User: The target is a SAM domain-containing protein from Embryophyta.

Target sequence: MYTALTLKAESVDNFLQSLGLEKYAITFQAEEVDMAALVHMTDEDLKAIGIPMGPRKKIILALETRI

Starting antibody Fv, each chain numbered sequentially: VH: QVQLQQSGAELVRPGTSVKISCKASGYTFTDNIMGWVKQRPGHGLEWIGDIDPKDGETNYNEKFKGKATLTADTSSSTAYMQLSSLTSEDSAVYFCATRYENRLYWGQGTTLTVSS VL: DIQMTQSSSSFSVSLGDRTTITCKASEDINGKLAWFQQKPGNAPRLLISGTSFRLTGVPSRFSGSGSGKDYTLSITSLQTEDVATYYCQQTYSDPLTFGGGTKLEIK

Computed backbone of the complex, before any changes:
Amino acid sequence: MYTALTLKAESVDNFLQSLGLEKYAITFQAEEVDMAALVHMTDEDLKAIGIPMGPRKKIILALETRI
Amino acid sequence: QVQLQQSGAELVRPGTSVKISCKASGYTFTDNIMGWVKQRPGHGLEWIGDIDPKDGETNYNEKFKGKATLTADTSSSTAYMQLSSLTSEDSAVYFCATRYENRLYWGQGTTLTVSS
Amino acid sequence: DIQMTQSSSSFSVSLGDRTTITCKASEDINGKLAWFQQKPGNAPRLLISGTSFRLTGVPSRFSGSGSGKDYTLSITSLQTEDVATYYCQQTYSDPLTFGGGTKLEIK
């Protein structure tokens, strides 16, 4: 379950591009991750699909839009 | 320089309403969610709800539905929280807060005292 | 609602020591856990988001860990400026909820 306010990015590709992480788009496509799935991913999930520590931090922090 | 400036302390009578303001500067107001938090001695921190200023979409803690109403005025970059039907239980410090570039910025807090 | 329990309301700790603050969720929150620091007269300060990710400007002596229902904030080499009340918060589901707080004091 995720918070009721979700990120409004239209796609995972657009979200990654906004962070300068577009080179990882193919990884998320291969795992069939859409935005609804992405907002629920943990650090462990991102590590499991092979995202390096720096990009994982950027992604996790960008998904935290609420206090 | 990101800043959230809240309206000043309020001393009000039970049964009235109050509107607390939170004026944002130093960032694009519509890019970030604005949250509201209540703090009472002995009760810690309570999440009241939040608002997306871009479209006015809100989420409320069920405990505060009917008590709090969150709005945002994009032309003045100001978020508002109205508290209605005030009782002594509403006496607290209220904070607005927003995330910007991996940081959380808070207003200075607004002290509300509800006294007969 | 997800209840967040901080079992200790206060600790007294010596300067330079290591201490840990625990937080237990009433249900699995999937790592969506934040830690806040608050000093008297100030707004809370976000230290850690997503269980273990320190925000910009937070000293490396602060670290977070945990999974499922059980989470921990660790402070190594305690400094005088670390005297504060610490709150956990789950960000997994509405309503977002805070723990009751743990006050850290110096012996």

Advisor: All structures and binding changes here are computed, and none has been checked by experiment.

User: What happens with heavy G35E, heavy R99K and light R54Y together? The starting design has no reliable pose, so the old residues have no assignable contacts.

Advisor: This design is a poorer predicted binder. Its placement is also uncertain, so contacts cannot explain why, and the starting sequence remains the working design.

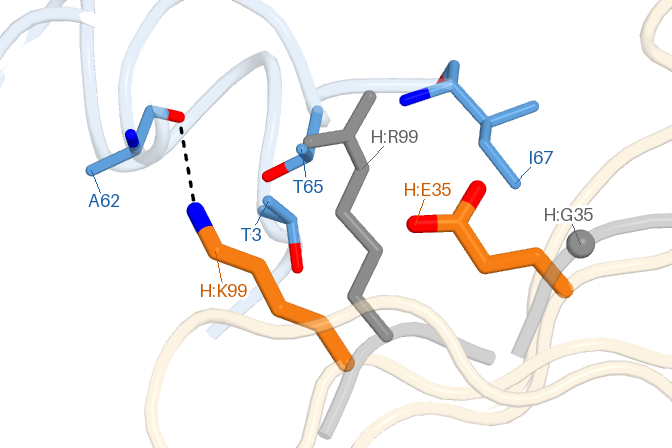
Heavy R99K and G35E near target Thr3, Ala62, Thr65 and Ile67, with the old binder overlaid on the new pose (old side chains gray, new orange, target blue). Throughout, dashed lines are the polar contacts of just the one model drawn; a bond that most other predictions lack is treated as absent in the text.

User: What about light S49G, at a framework serine whose contacts are likewise unknown?

Advisor: It outperforms in silico by a wide margin and becomes the working design. A defined pose emerges, with light Gly49 grazing target Ile60, Leu61 and Glu64. Removing the side chain probably lets this helical surface come closer.

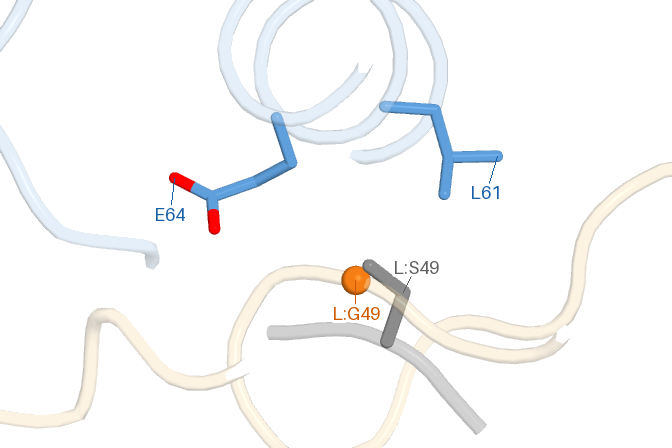
Light S49G beside target Leu61 and Glu64.

User: Next are heavy I33T, heavy D52E and light L96Q. Heavy Ile33 rests against target Thr3, Thr6 and Lys8, heavy Asp52 pairs with that lysine, and light Leu96 meets target Leu5, Arg66 and Ile67.

Advisor: The design is expected to be a much weaker binder, and its pose becomes unreliable. Making two hydrophobic side chains polar may spoil the packing, and the longer acid may fit badly, but the effects cannot be separated.

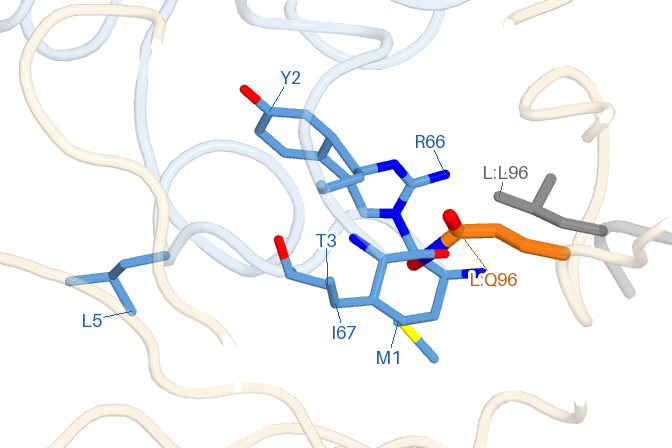
Light L96Q with target Met1, Tyr2, Thr3, Leu5, Arg66 and Ile67.

User: And heavy L104A with light G31H and F53V? Heavy Leu104 contacts target Thr65 and Arg66, light Gly31 has no consistent partner, and light Phe53 covers target Asp43, Lys57, Ile60 and Leu61.

Advisor: The combination is predicted to stabilize the complex, and all three edits enter the working design. Heavy Ala104 brushes target Ile67, light His31 reaches target Thr42, and light Val53 keeps the phenylalanine's partners except Asp43.

The pose shifts. Heavy Trp47 now hydrogen-bonds to the target Ile67 backbone, and heavy Asp50 and Asp55 form salt bridges with target Arg66 and Lys8, respectively, although heavy Ile33 and Val37 lose packing. Smaller side chains may permit this reseating, but no single edit can be credited.

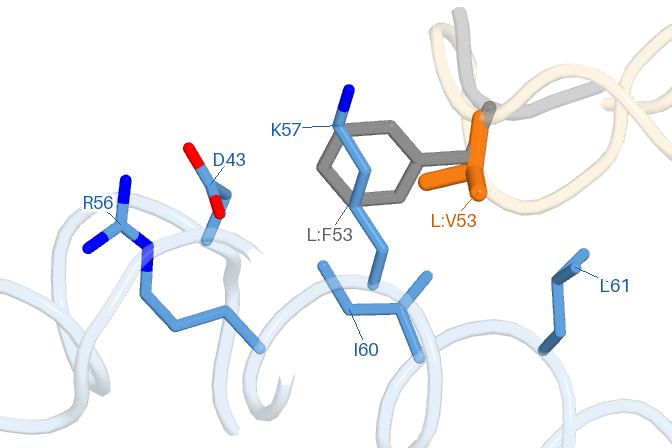
Light F53V with target Asp43, Arg56, Lys57, Ile60 and Leu61.

User: Light Tyr92 in CDR-L3 only skims target Met1 and Tyr2. What does Y92I do?

Advisor: Predicted binding is about the same, so the tyrosine stays. Light Ile92 leans on target Tyr2 and makes a backbone-to-backbone hydrogen bond with target Ala4, while light Lys32 loses its salt bridge to target Glu64. The changes may offset each other.

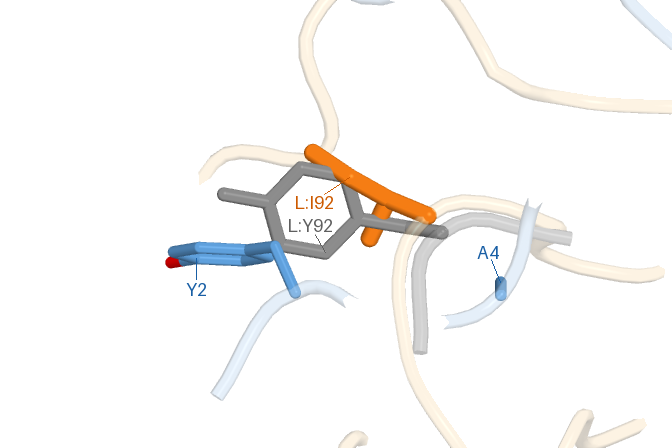
Light Y92I beside target Tyr2 and Ala4.

User: How do heavy D50E, light G49A and light D94E fare together? Both aspartates form salt bridges with target Arg66, and the glycine lightly contacts target Leu61.

Advisor: They are predicted to destabilize the complex substantially. Both glutamates still pair with target Arg66, but light Ala49 now presses against target Glu64, and heavy Arg99 loses its packing there. Each edit adds a carbon, so crowding is plausible.

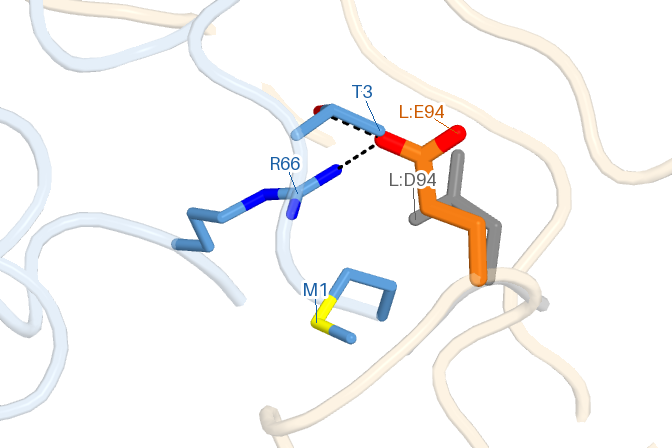
Light D94E with target Met1, Thr3 and Arg66.

User: What about heavy D50E alone, at that CDR-H2 salt bridge to target Arg66?

Advisor: It underperforms in silico, though less severely than the combination. Heavy Glu50 keeps the bridge and adds contact with target Leu5, but heavy Asp55 parts from target Lys8. The extra length may disturb the loop's fit, and the other two edits probably added a cost of their own.

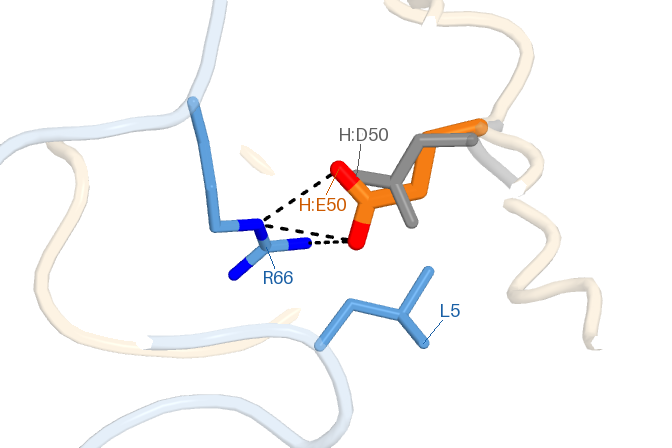
Heavy D50E near target Leu5 and Arg66.

User: And heavy D50T, replacing the same partner of target Arg66 with a neutral residue?

Advisor: A weaker binder is expected. Heavy Thr50 touches the arginine without balancing its charge. Heavy Ile33 gains packing, but the bridges from heavy Glu57 to target Lys8 and light Lys32 to target Glu64 disappear, and heavy Lys54 sits near the like-charged Lys8. Both charge and short reach seem to matter at heavy position 50.

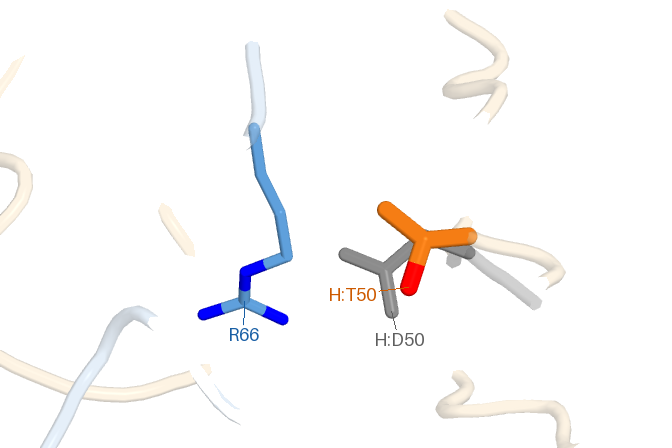
Heavy D50T beside target Arg66.

User: Light His31 in CDR-L1 lies against target Thr42. What does H31K do?

Advisor: The result is a poorer predicted binder. Light Lys31 keeps that contact and adds a salt bridge to target Glu44. Neighboring light Lys32 gains a hydrogen bond to the target Met41 backbone but leaves target Glu64. The new charge pair may not repay this rearrangement.

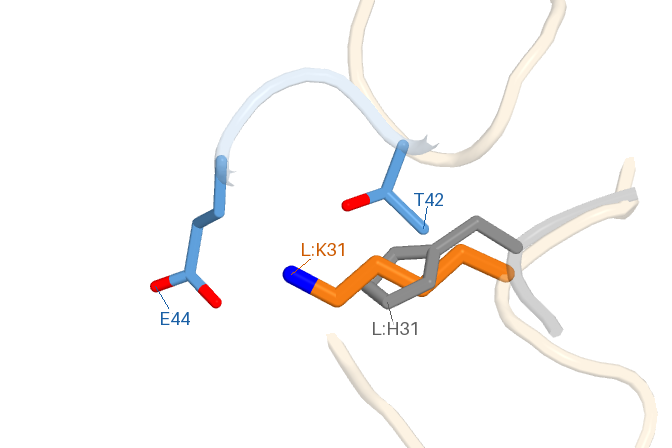
Light H31K with target Thr42 and Glu44.

User: Light Lys32 hydrogen-bonds to the backbone of target Val39 and forms a salt bridge with target Glu64. How about K32A?

Advisor: This design underperforms badly in silico and can no longer be placed reliably. Alanine has neither the reach nor the amino group for those interactions, suggesting that the lysine helps anchor the light chain.

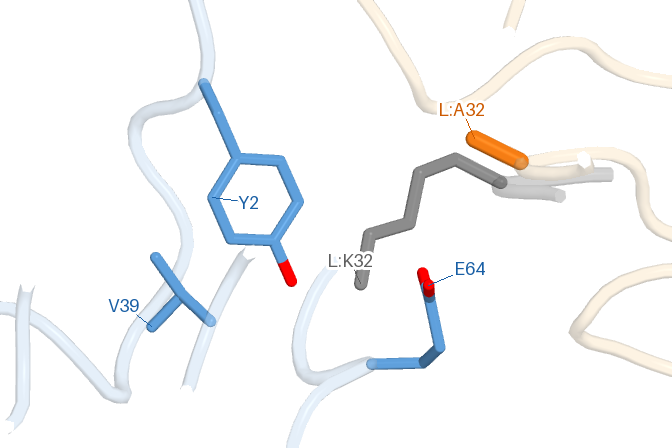
Light K32A overlaid on the earlier design's pose, with target Tyr2, Val39 and Glu64.

User: What about heavy R99Q in CDR-H3? The arginine lies along target Glu64, Thr65 and Ile67 and hydrogen-bonds to the Glu64 backbone.

Advisor: The edit is predicted to destabilize the complex severely. The pose moves, leaving heavy Gln99 in faint contact with target Thr6, Leu7, Ala62 and Thr65. Despite new contacts elsewhere, heavy Trp47 loses its hydrogen bond to target Ile67, and heavy Asp50 its bridge to target Arg66. Arginine's long, charged side chain probably holds the target's C-terminal stretch in place.

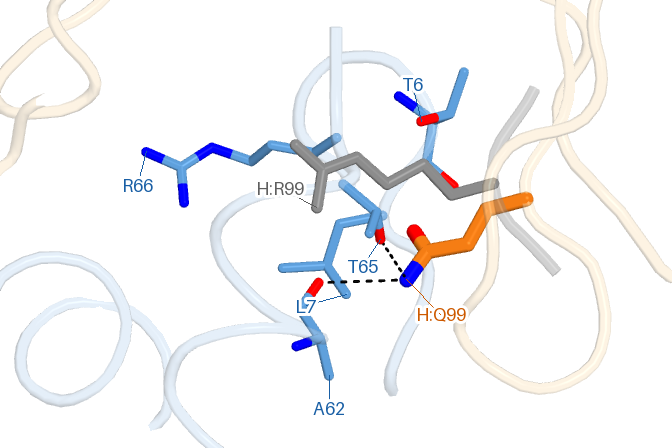
Heavy R99Q with target Thr6, Leu7, Ala62, Thr65 and Arg66, the old binder overlaid on the new pose.

User: Heavy Ile33 in CDR-H1 now only brushes target Thr65 and Arg66. Does I33L matter?

Advisor: Predicted binding hardly changes, and isoleucine stays. Heavy Leu33 nestles against target Arg66, heavy Asn102 bonds to the target Ala62 backbone, and light Leu96 meets target Ile67. Either hydrophobic shape appears acceptable.

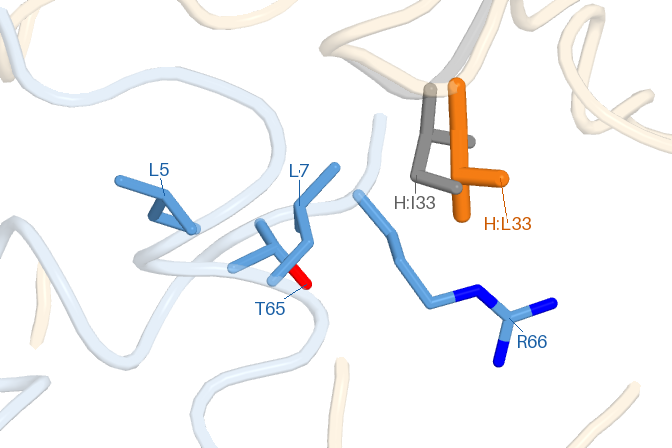
Heavy I33L with target Leu5, Leu7, Thr65 and Arg66.

User: Heavy Asp55 in CDR-H2 has a salt bridge with target Lys8. What happens with D55T?

Advisor: It performs about equally in silico and is not carried forward. Heavy Thr55 has no lasting target contact, and light Lys32 loses its bridge to target Glu64. Nearby heavy Asp52 and Glu57 may be enough to satisfy target Lys8.

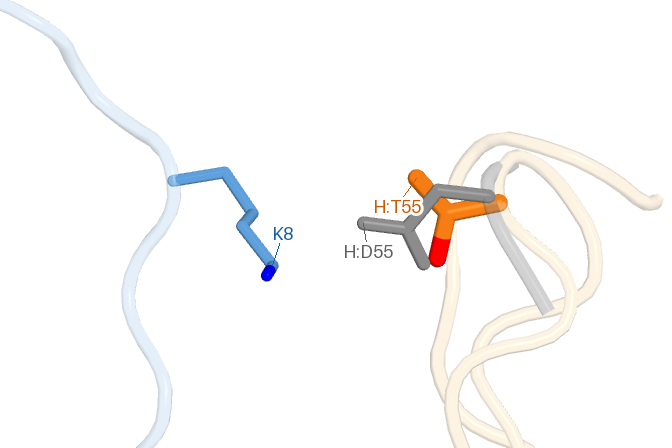
Heavy D55T near target Lys8.

User: What does light K32R do to the residue that links the target Val39 backbone and target Glu64?

Advisor: The design is expected to be a weaker binder. Light Arg32 retains both interactions, so the contacts do not explain the decline. Its broader tip may fit less comfortably, though it costs less than alanine did.

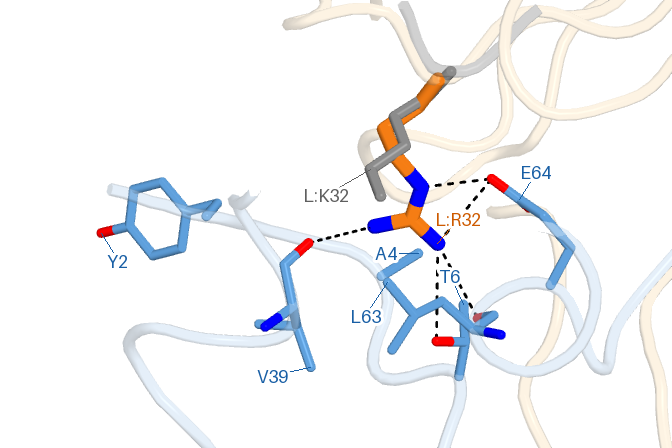
Light K32R among target Tyr2, Ala4, Thr6, Val39, Leu63 and Glu64.

User: And light T51A? This CDR-L2 threonine makes no consistent contact with the target.

Advisor: It is a better predicted binder and becomes the working design. Light Ala51 also stays clear of the target. However, light Tyr92 now lies against target Tyr2 and hydrogen-bonds to its backbone, and heavy Asn102 bonds to the target Ala62 backbone, while light Lys32 gives up target Glu64. The benefit is presumably indirect, perhaps from the loops settling differently.

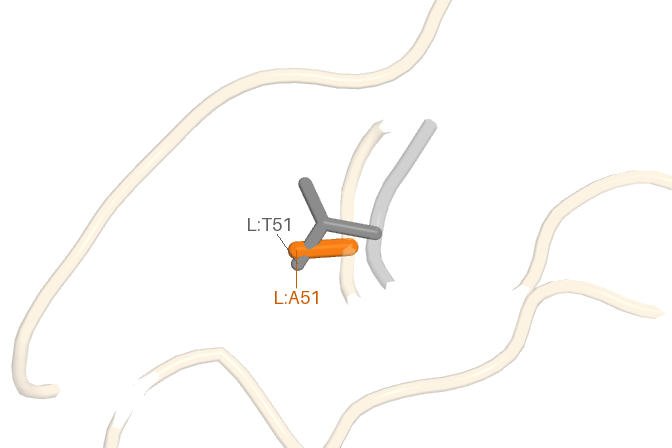
Light T51A, with no target residue close enough to draw.

User: Heavy Ala104 in CDR-H3 just reaches target Ile67. What about A104M?

Advisor: A much weaker binder is expected. Heavy Met104 contacts target Ile67 more fully, and light Gln89 bonds to that residue's backbone, but heavy Trp47 and Arg99 lose their hold on it. Heavy Glu57 also separates from target Lys8. Methionine probably takes up room that Ile67 needs, consistent with the earlier gain when leucine was replaced alongside other edits.

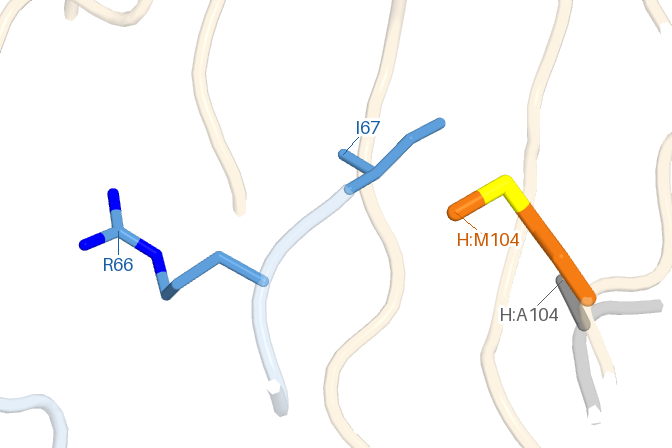
Heavy A104M beside target Arg66 and Ile67.

User: Light Tyr92 now rests on target Met1 and Tyr2 and hydrogen-bonds to their backbones, while its own backbone pairs with target Thr3 and Ala4. What does Y92D do?

Advisor: It is predicted to destabilize the complex. Light Asp92 merely grazes target Met1. Light Leu96 gains target Ile67, but light Lys32 leaves target Tyr2, and heavy Asp55 and Glu57 release target Lys8. A short, charged side chain seems ill suited to the target's hydrophobic N-terminal residues.

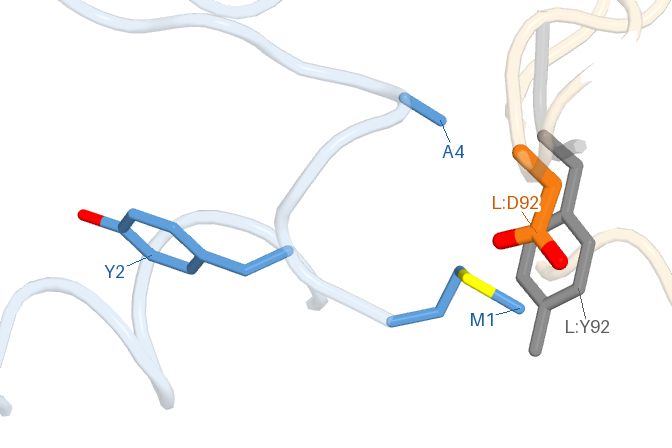
Light Y92D with target Met1, Tyr2 and Ala4.

User: And light Y92H, putting a different ring against that same stretch from target Met1 to Ala4?

Advisor: Histidine underperforms tyrosine in silico. It holds no stable target contact, and light Lys32 trades target Tyr2 for Glu64. Since isoleucine was tolerated in an earlier working design, hydrophobic bulk may matter more here than a ring.

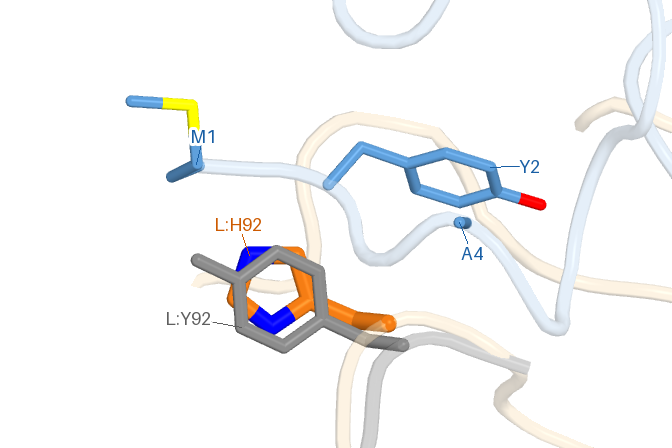
Light Y92H with target Met1, Tyr2 and Ala4.

User: Which design comes out best overall?

Advisor: The working design with heavy L104A and light G31H, S49G, T51A and F53V is a far better predicted binder than the start, and its modelled interface is well defined.

Its sequence is: VH: QVQLQQSGAELVRPGTSVKISCKASGYTFTDNIMGWVKQRPGHGLEWIGDIDPKDGETNYNEKFKGKATLTADTSSSTAYMQLSSLTSEDSAVYFCATRYENRAYWGQGTTLTVSS VL: DIQMTQSSSSFSVSLGDRTTITCKASEDINHKLAWFQQKPGNAPRLLIGGASVRLTGVPSRFSGSGSGKDYTLSITSLQTEDVATYYCQQTYSDPLTFGGGTKLEIK

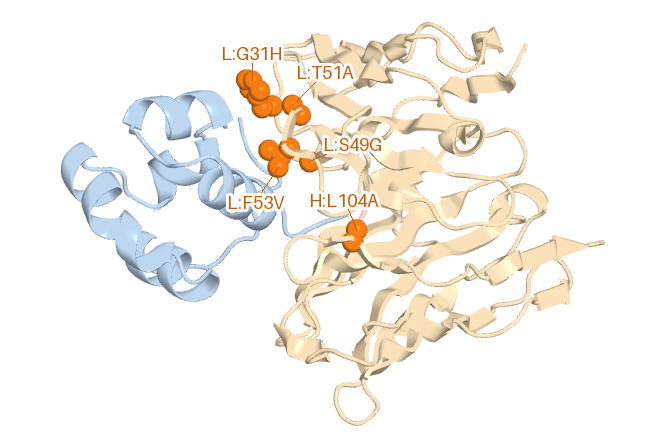
The final complex, with the target pale blue, the binder pale orange and side chains that differ from the start as orange spheres.

User: What does this target want from a binder?

Advisor: The predictions favor a close fit around the target's C-terminal residues, with arginine at heavy 99 along target Glu64, Thr65 and Ile67, and heavy Trp47 bonding to the Ile67 backbone. Target Arg66 is met by aspartates at heavy 50 and light 94. Target Lys8 faces an acidic CDR-H2, where heavy Asp55 appears dispensable.

On the light chain, they favor lysine at 32, whose bond to the target Val39 backbone persists even without the Glu64 bridge, and a sizeable hydrophobic residue at 92 against target Met1 and Tyr2. Light Val53 and Leu55 supply hydrophobic contact around target Leu61. Small residues are preferred at light 49, light 51 and heavy 104.

The predictions argue against filling those spaces, lengthening or neutralizing heavy Asp50, replacing heavy Arg99 or light Lys32, and putting a small polar residue at light 92. An added salt bridge or closer contact can still come with weaker predicted binding when neighboring interactions are lost.